The target is a DUF3775 domain-containing protein from Breoghania sp., and the sequence used here may cover just one domain of it.

Target sequence: MPRLRRLSISRSKLGLVIDMARSGTSAPGRVIETSRVMDAANDVLTLHLEEMNKLAQCDLLALAWLGREGAPAMELEDFRLDARRAWTRATASYLASMSELGDFLENAISTLEKAPPPHTPPPQGEEAR

The site is a mostly helical surface. Leu61, Trp65 and Tyr94 form a hydrophobic patch, bordered by an acidic stretch (Glu69, Glu75, Asp78, Asp82), the basic Arg68 and Arg85, and a loop carrying Thr88 and Arg89.

Starting design, a 63-residue minibinder: RRRRRRRRRAIADFAAFIARLLRRALDAADDGGGSTSGAIIAFLRAQLRQLLRVLRDLADDDD

Predicted starting complex, target first:
């Protein structure tokens, strides 16, 4: 799974984020999220994501966008660049506000696992597309 | 190319989320929500400006 190995987030951390997103849909509990301002965000998930470094947050965002759009694996690098340009200190809150975040991340993982590595040519024609 | 549309849509959605947070923070301040402060509002405004800059850069090729 070469494309996943190039990311700044480990597969185990990605699995934890997916598990948290799928189990948690409770009301938020942070300063912005303890009021009616942030009813959609999971406060435990937000706190966990906020403790990740910027690059890991950007790669989660890129994966979420890839999975939400149903985009092909080759577009991952475009989303990674976009996420790095778009990153804000509210990125964790944005990710946590996606009620379907876990599904988006799993869809992205499935897409990347089915795709050949970016360096793998289709020389035989049997295993490649 | 649909690739650029997907990228613009993703950034625009993020910007819309920040704008909603900003609106709610402003409303909470008006309702005497007290503990929210101008610092939170200023932070959200700065983040929105950053996202709108990214969106403008992506949009100048197509729309």
């Amino acid at each position: 799974m070469p494309r996943l190995r190039r990311l700044s987030i480990s597969r185990s951390k990605l699995g934890l984020v997916i598990d948290m997103a799928r189990s948690g849909t409770s009301a938020p509990g942070r300063v912005i999220e303890t009021s009616r301002v942030m009813d959609a965000a999971n406060d435990v998930l937000t706190l966990h994501l906020e403790e990740m470094n910027k690059l890991a947050q950007c790669d989660l965002l890129a994966l979420a966008w890839l999975g939400r759009e149903g985009a092909p694996a080759m577009e991952l690098e475009d989303f990674r660049l976009d996420a790095r340009r778009a990153w804000t200190r509210a990125t964790a809150s944005y990710l946590a506000s996606m009620s379907e975040l876990g599904d988006f991340l799993e869809n992205a993982i499935s897409t990347l696992e089915k795709a050949p590595p970016p360096h793998t040519p289709p020389p035989q024609g049997e295993e490649a597309r | 190319r649909r690739r650029r549309r997907r990228r613009r849509r993703a950034i625009a959605d993020f910007a819309a989320f920040i704008a909603r947070l900003l609106r709610r923070a402003l409303d909470a301040a008006d309702d005497g929500g007290g503990s929210t402060s101008g610092a939170i509002i200023a932070f959200l405004r700065a983040q929105l400006r950053q996202l709108l800059r990214v969106l403008r850069d992506l949009a100048d090729d197509d729309d």

The binder's first helix presented arginines to the acidic stretch and phenylalanines to the hydrophobic patch, while its second helix lay along target residues Arg85 to Ala90. All structures and effects described here were computed, with each outcome judged from the modelled interface and none measured. Each trial modified the working design, meaning the best one up to that point.

Trial 1, Asp13Trp, greatly reduced predicted binding. This first-helix aspartate had formed a salt bridge with the target's Arg68 and a hydrogen bond to its Tyr94, and the variant could not be placed reliably on the target. Losing those polar partnerships and adding a bulky ring may both have contributed.

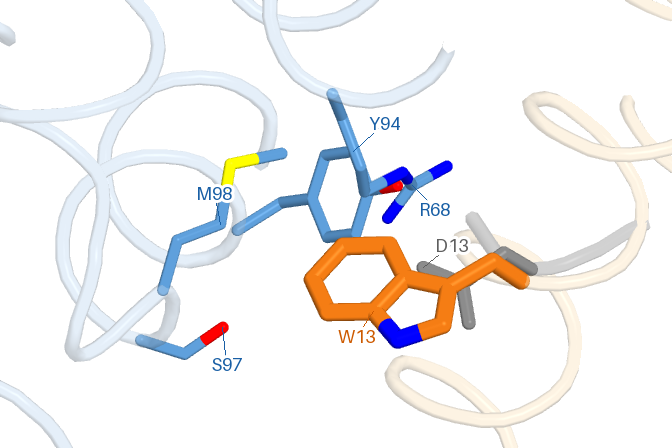
Asp13Trp laid onto the earlier design's pose, with the old side chain in gray, the new one in orange, and target residues including Arg68 and Tyr94 in blue. Dashes in these pictures mark polar contacts in a single prediction; the description keeps to bonds found in a majority of the models.

Trial 2, Phe17Tyr, improved predicted binding. The ring, one turn further along the first helix, still rested against the target's Ser93, Tyr94 and Ser97, but the residue now also hydrogen-bonded to the side chain and backbone of Ser93. The added hydroxyl seemed to suit this polar rim of the patch, and the variant became the working design.

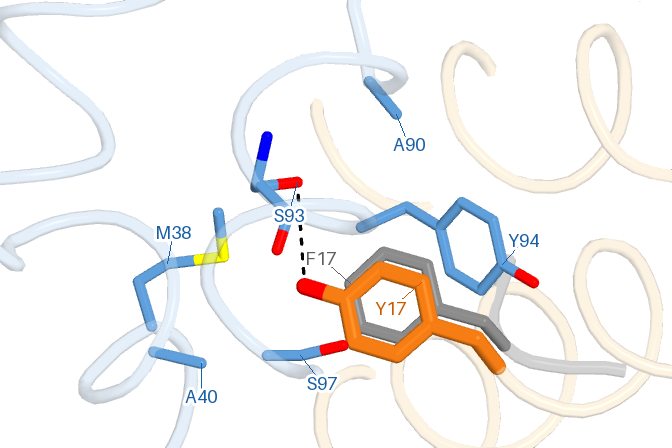
Phe17Tyr with the target's Ser93, Tyr94 and Ser97.

In trial 3, Gln50Ala left predicted binding essentially unchanged. The glutamine had reached from the second helix to hydrogen-bond with the target backbone at Arg85 and Trp87, whereas alanine made no consistent contact. Those bonds were apparently worth little, as often happens where water can supply the same interaction. The working design kept Gln50.

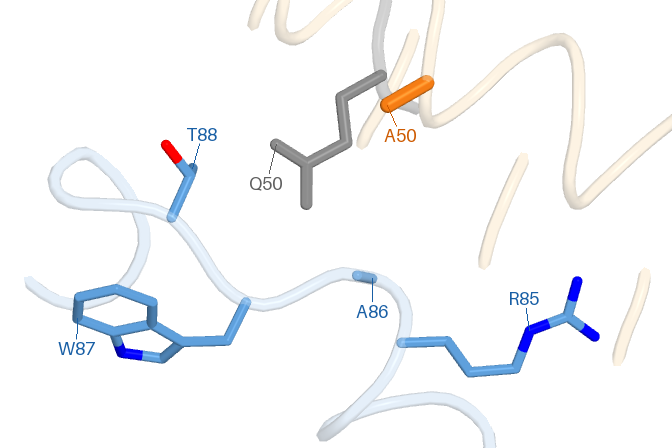
Gln50Ala with the target's Arg85, Ala86, Trp87 and Thr88.

With Gln47Leu in trial 4, predicted binding was sharply reduced. Gln47, also on the second helix, had sat against Thr88 in the target's loop, and the leucine variant had no well-defined binding mode. The loop may favor a neighbor that can hydrogen-bond, although that modest contact does not explain the size of the loss.

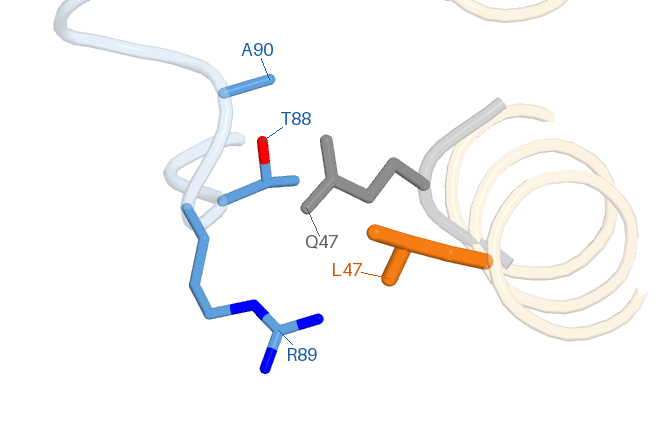
Gln47Leu with the target's Thr88, Arg89 and Ala90.

Trial 5 combined Ala10Gly with Arg24Lys, and predicted binding improved. Ala10 had leaned on the target's Trp65, while glycine only grazed Trp65, Arg68 and Tyr94, and the binder's Asp13 gained a close contact with that tyrosine. Removing the methyl group may have let the first helix settle closer. Position 24 had no lasting target contact before or after, but neither substitution was tested alone, so the credit stays with the pair. Both were carried forward.

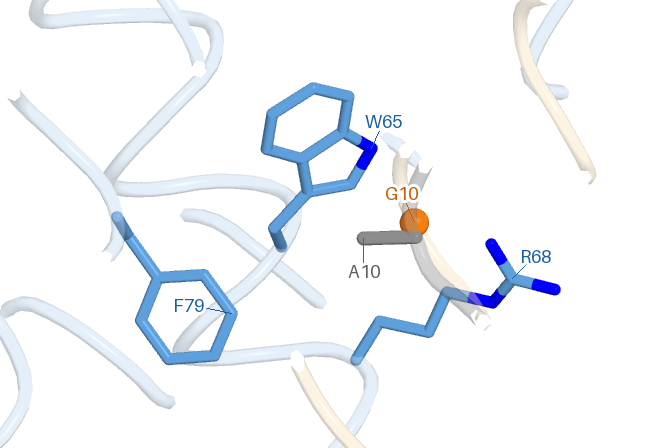
Ala10Gly with the target's Trp65, Arg68 and Phe79.

Phe14Met, in trial 6, reduced predicted binding. Phe14 had reached from the first helix in among the target's Leu61, Trp65, Ala86, Thr91 and Tyr94. Methionine lost touch with Ala86 and Thr91, and a new contact between binder Ile11 and target Asp82 did not make up the difference. A slim, flexible chain probably filled this pocket less well than a broad ring.

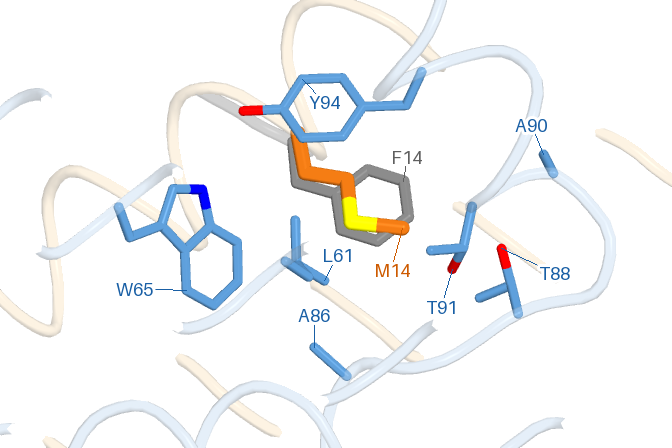
Phe14Met with the target's Leu61, Trp65, Ala86, Thr91 and Tyr94.

Trial 7 paired Arg6Leu with Phe43Leu, and predicted binding stayed about level. Leu6 still touched the target's Glu69 but gave up the contact with Ala71 and the salt bridge to Glu75, and Leu43 no longer reached target Arg89. The bridge from binder Arg3 to target Asp78 also went. New contacts from the binder's Arg7 and Phe14 to the target's Phe79 and Ala90, respectively, may have offset these losses. Neither substitution was kept.

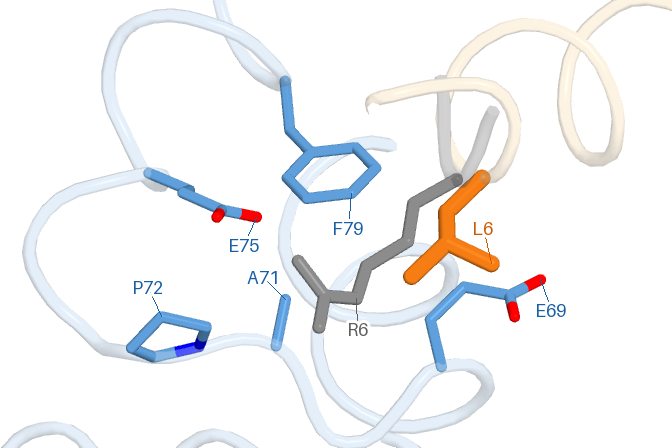
Arg6Leu with the target's Glu69, Ala71 and Glu75.

In trial 8, Arg2Pro and Val54Leu together improved predicted binding. On the second helix, valine had touched only the target's Arg85, while the longer leucine reached Ala86 as well, and binder Ile11 gained contact with target Asp82. Position 2 had no regular target contact in either form, and proline is generally tolerated at the start of a helix. Extra nonpolar contact is a plausible explanation, though the substitutions were not separated. Both entered the working design.

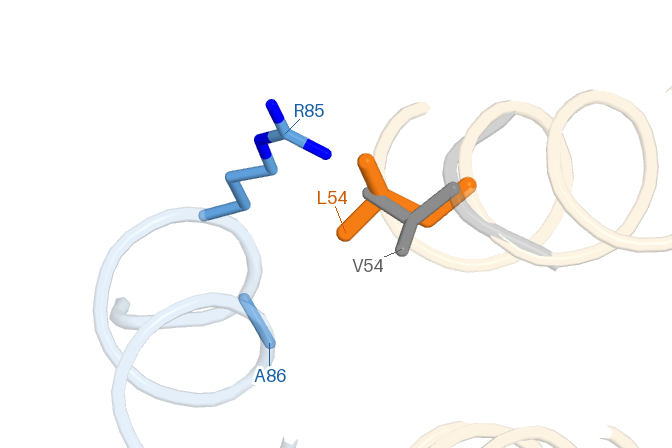
Val54Leu with the target's Arg85 and Ala86.

Trial 9, Ile40Leu with Gln47Asp, strongly reduced predicted binding. Position 40 stayed out of the interface, and Asp47 only brushed the target's Thr88 and Ala90. The first helix's contacts changed too: Arg3 switched its salt bridge from target Asp78 to Glu75, Gly10 lost a backbone hydrogen bond to target Trp65, and Tyr17 lost contact with target Ser97. Aspartate may be too short to support the loop contact, but an effect of Leu40 on the binder's fold cannot be excluded.

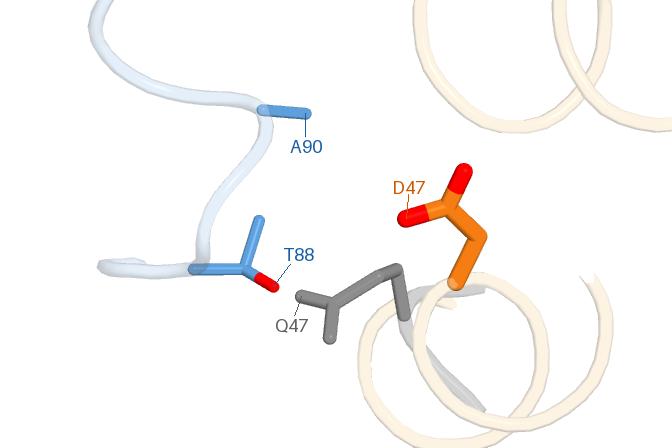
Gln47Asp with the target's Thr88 and Ala90, the old binder laid onto the new pose.

After Leu54Glu in trial 10, predicted binding was much reduced. Glutamate stayed against the target's Arg85 without forming a salt bridge, and the Ala86 contact disappeared, although binder Gln47 picked up a hydrogen bond to target Thr88. Despite the nearby positive charge, this spot appeared to prefer a nonpolar partner for the alanine methyl and the arginine's hydrocarbon stem.

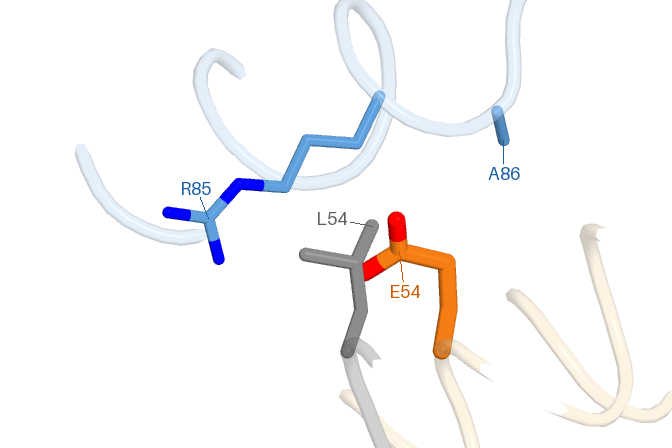
Leu54Glu with the target's Arg85 and Ala86.

Trial 11 introduced Phe14Leu and Gln50Leu, which greatly reduced predicted binding. Phe14 had occupied the hydrophobic pocket and Gln50 had bonded to the backbone of target Arg85, but the variant yielded no dependable arrangement. Since position 50 had tolerated alanine and position 14 had suffered with methionine, the missing ring is the likelier cause, though it was not isolated here.

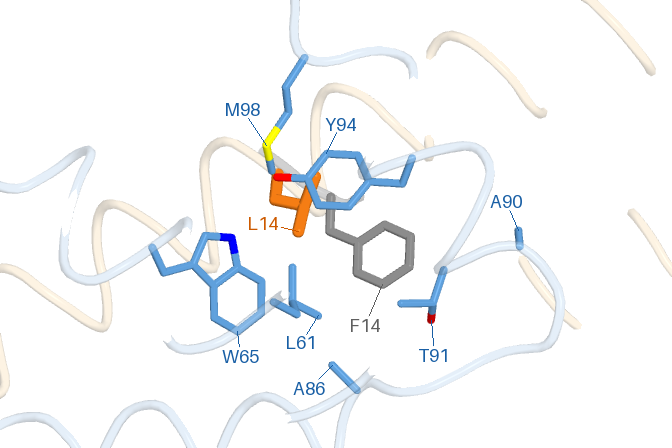
Phe14Leu laid onto the earlier design's pose, with the target's Leu61, Trp65 and Tyr94.

Gln47Asp with Leu58Val, in trial 12, brought a large reduction in predicted binding. Asp47 made only glancing contact with the target's Thr88 and Arg89, and position 58 remained outside the interface. Binder Leu51 lost target Ala86, and binder Gly10 again lost its hydrogen bond to target Trp65. Both aspartate variants carried a second substitution, but together with Gln47Leu they suggest that glutamine's combination of reach and neutral polarity mattered.

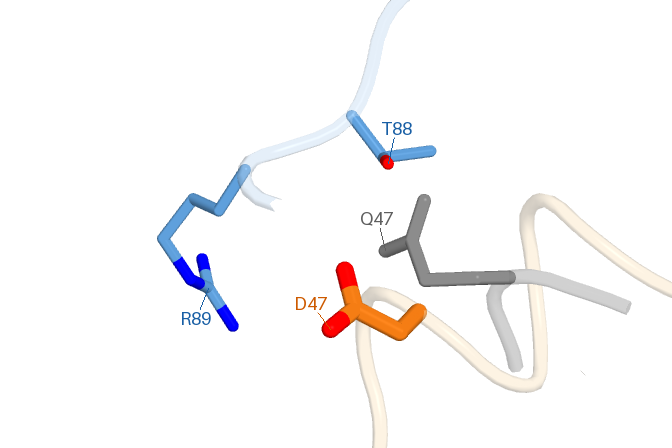
Gln47Asp with the target's Thr88 and Arg89.

In trial 13, Phe14Arg reduced predicted binding severely. The binder was modelled in a different position, with Arg14 out of the pocket, touching the target's Leu47 and forming a salt bridge with the target's Glu50. Burying a charge among hydrophobic side chains is costly, which probably disfavored the original arrangement.

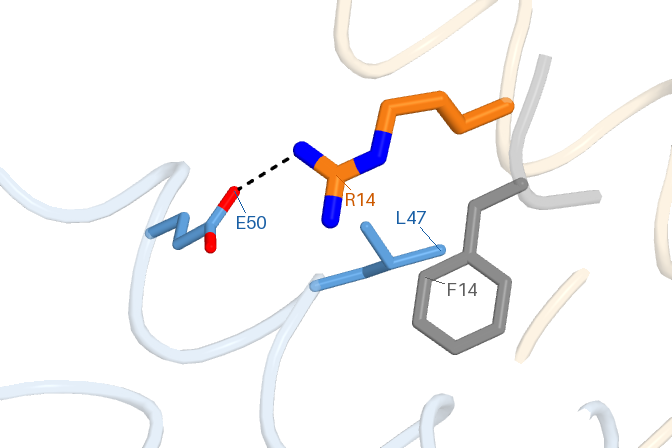
Phe14Arg with the target's Leu47 and Glu50, the old binder laid onto the new pose.

Trial 14 made Arg3Phe and Arg7Tyr, and predicted binding was greatly reduced. The rings still touched the target's Glu75 and Asp78, respectively, but the salt bridges to its Asp78 and Asp82 were gone, as was the bond from binder Gln50 to target Arg85. Contact without positive charge seemed insufficient along the acidic stretch, though each position's share is unknown.

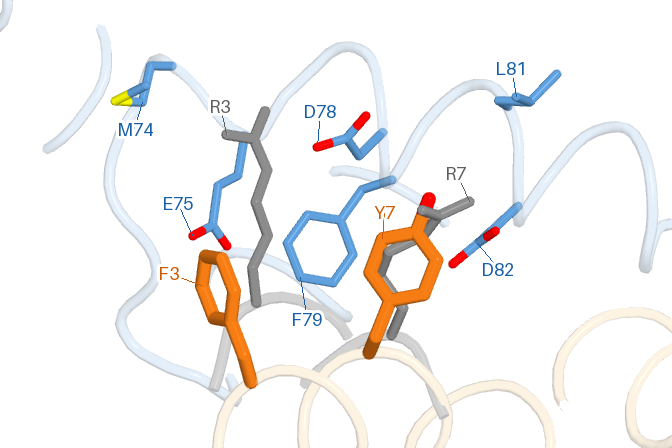
Arg7Tyr and Arg3Phe with the target's Glu75, Asp78 and Asp82.

Arg3Glu plus Tyr17Met, in trial 15, sharply reduced predicted binding. Arg3 had paired with target Asp78, and Tyr17 had supplied a ring and a hydrogen bond at target Ser93. No convincing complex emerged for the variant, so charge repulsion at position 3 and loss of the tyrosine both remain possible causes.

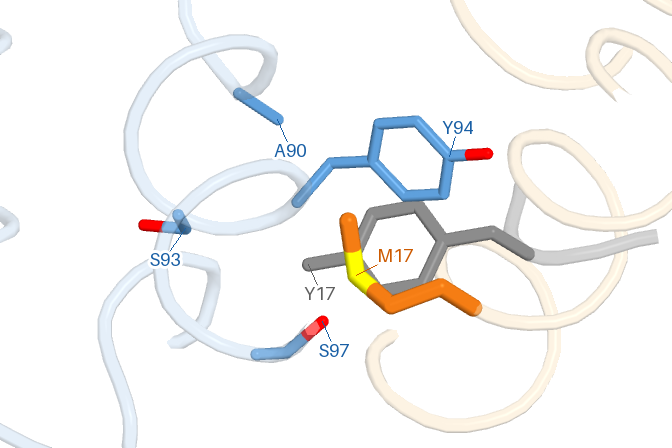
Tyr17Met with the target's Ser93, Tyr94 and Ser97.

Trial 16 tested Arg9Met, which reduced predicted binding by a wide margin. Arg9 had made a salt bridge with the target's Glu69 and, through its own backbone, a hydrogen bond to the target's Arg68. With methionine, the binder's placement became uncertain. Because methionine keeps the backbone and much of the length, the charged tip was probably the important feature.

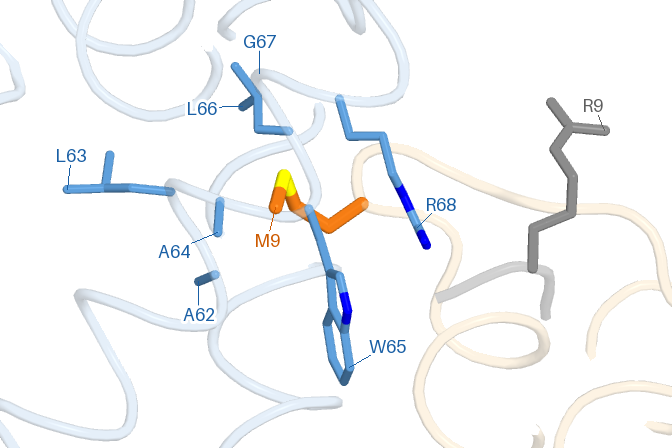
Arg9Met laid onto the earlier design's pose, with target residues Ala62 through Arg68.

In trial 17, Arg6Asn and Gly10Tyr left predicted binding heavily reduced. Arg6 had bridged to target Glu75 and the Gly10 backbone had bonded to target Trp65, whereas the variant found no reliable fit. Losing Arg6 had been tolerated in trial 7, so suspicion falls mainly on a large ring crowding the place where the helix approached Trp65.

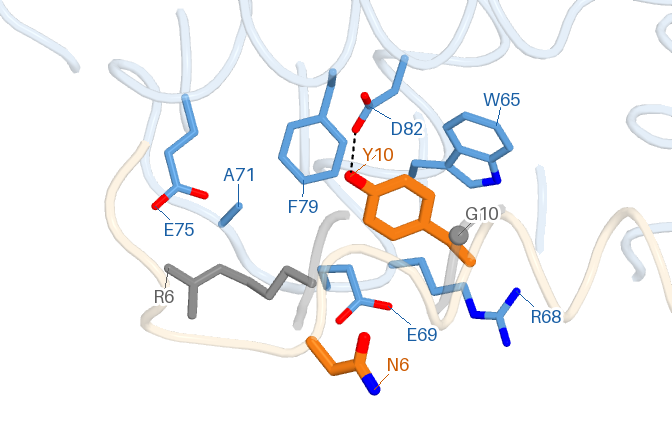
Gly10Tyr and Arg6Asn with the target's Trp65, Arg68, Glu69 and Glu75.

Trial 18, Arg7Glu with Tyr17Trp, greatly reduced predicted binding. Arg7 had lain against the target's Asp78 and formed a salt bridge with its Asp82, both of which would be expected to repel glutamate. Tryptophan added bulk and removed the hydroxyl facing target Ser93. The modelled complex was too uncertain to distinguish these explanations.

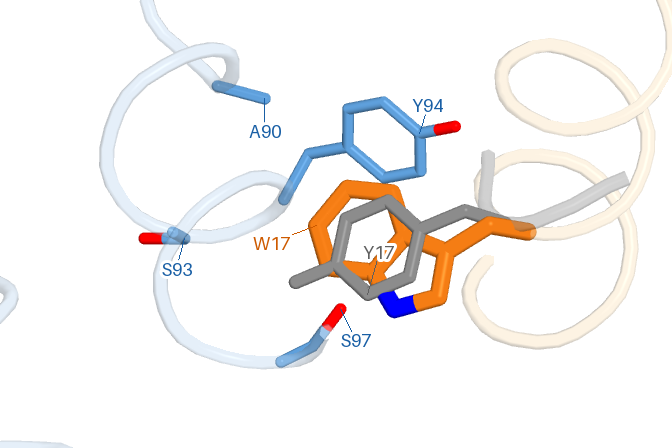
Tyr17Trp with the target's Ala90, Ser93, Tyr94 and Ser97.

With Arg6Lys and Arg7Lys in trial 19, predicted binding was strongly reduced. Lys6 lost the bridge to target Glu75 and only skimmed Glu69, while Lys7 paired with target Asp78 instead of Asp82. The binder's Gly10 also lost its bond to target Trp65, and its Phe14 lost contact with target Leu61. Charge was preserved, so arginine's longer reach and broader hydrogen-bonding group probably mattered at one or both positions.

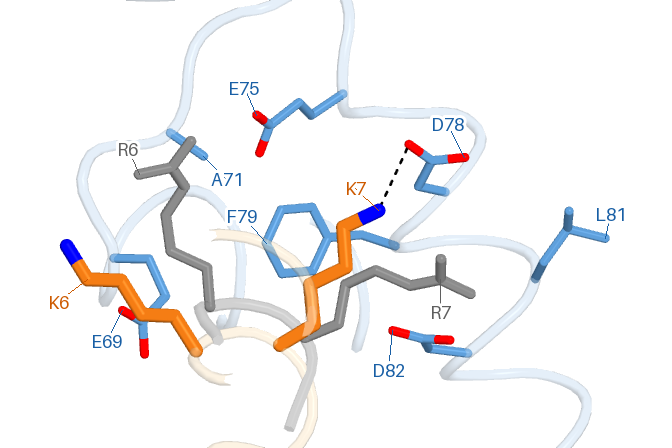
Arg7Lys and Arg6Lys with the target's Glu69, Glu75, Asp78 and Asp82.

The best design overall came from trial 8 and carried Arg2Pro, Ala10Gly, Phe17Tyr, Arg24Lys and Val54Leu. Its predicted binding was greatly improved over the start, and its interface was modelled with confidence.

Final design: RPRRRRRRRGIADFAAYIARLLRKALDAADDGGGSTSGAIIAFLRAQLRQLLRLLRDLADDDD

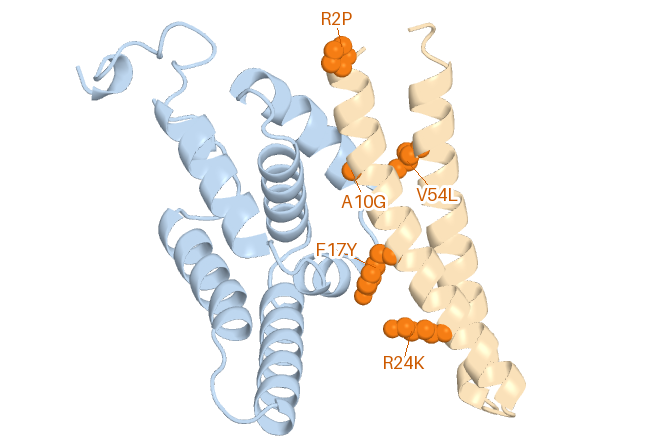
The whole final complex, with the target in pale blue, the binder in pale orange, and side chains that differ from the start as orange spheres.

For this target, the predictions favor a first helix with phenylalanine at position 14, filling the pocket formed by the target's Leu61, Trp65 and Tyr94, and tyrosine at 17, bonding to target Ser93. They also favor aspartate at 13 for the target's Arg68 and Tyr94, and probably a very small residue at 10. Arginines suit the acidic stretch, most clearly at binder position 9, with support from paired substitutions at 7 and less certainly at 3, while 6 appeared more forgiving. On the second helix, the preferred residues are glutamine at 47 beside target Thr88 and a nonpolar side chain such as leucine at 54, whereas the hydrogen bonds from position 50 seemed dispensable. The predictions argue against replacing the ring at 14, adding bulk at 10 or 13, putting leucine or aspartate at 47 or glutamate at 54, facing the acidic stretch with acidic residues, and assuming that lysine can stand in for arginine.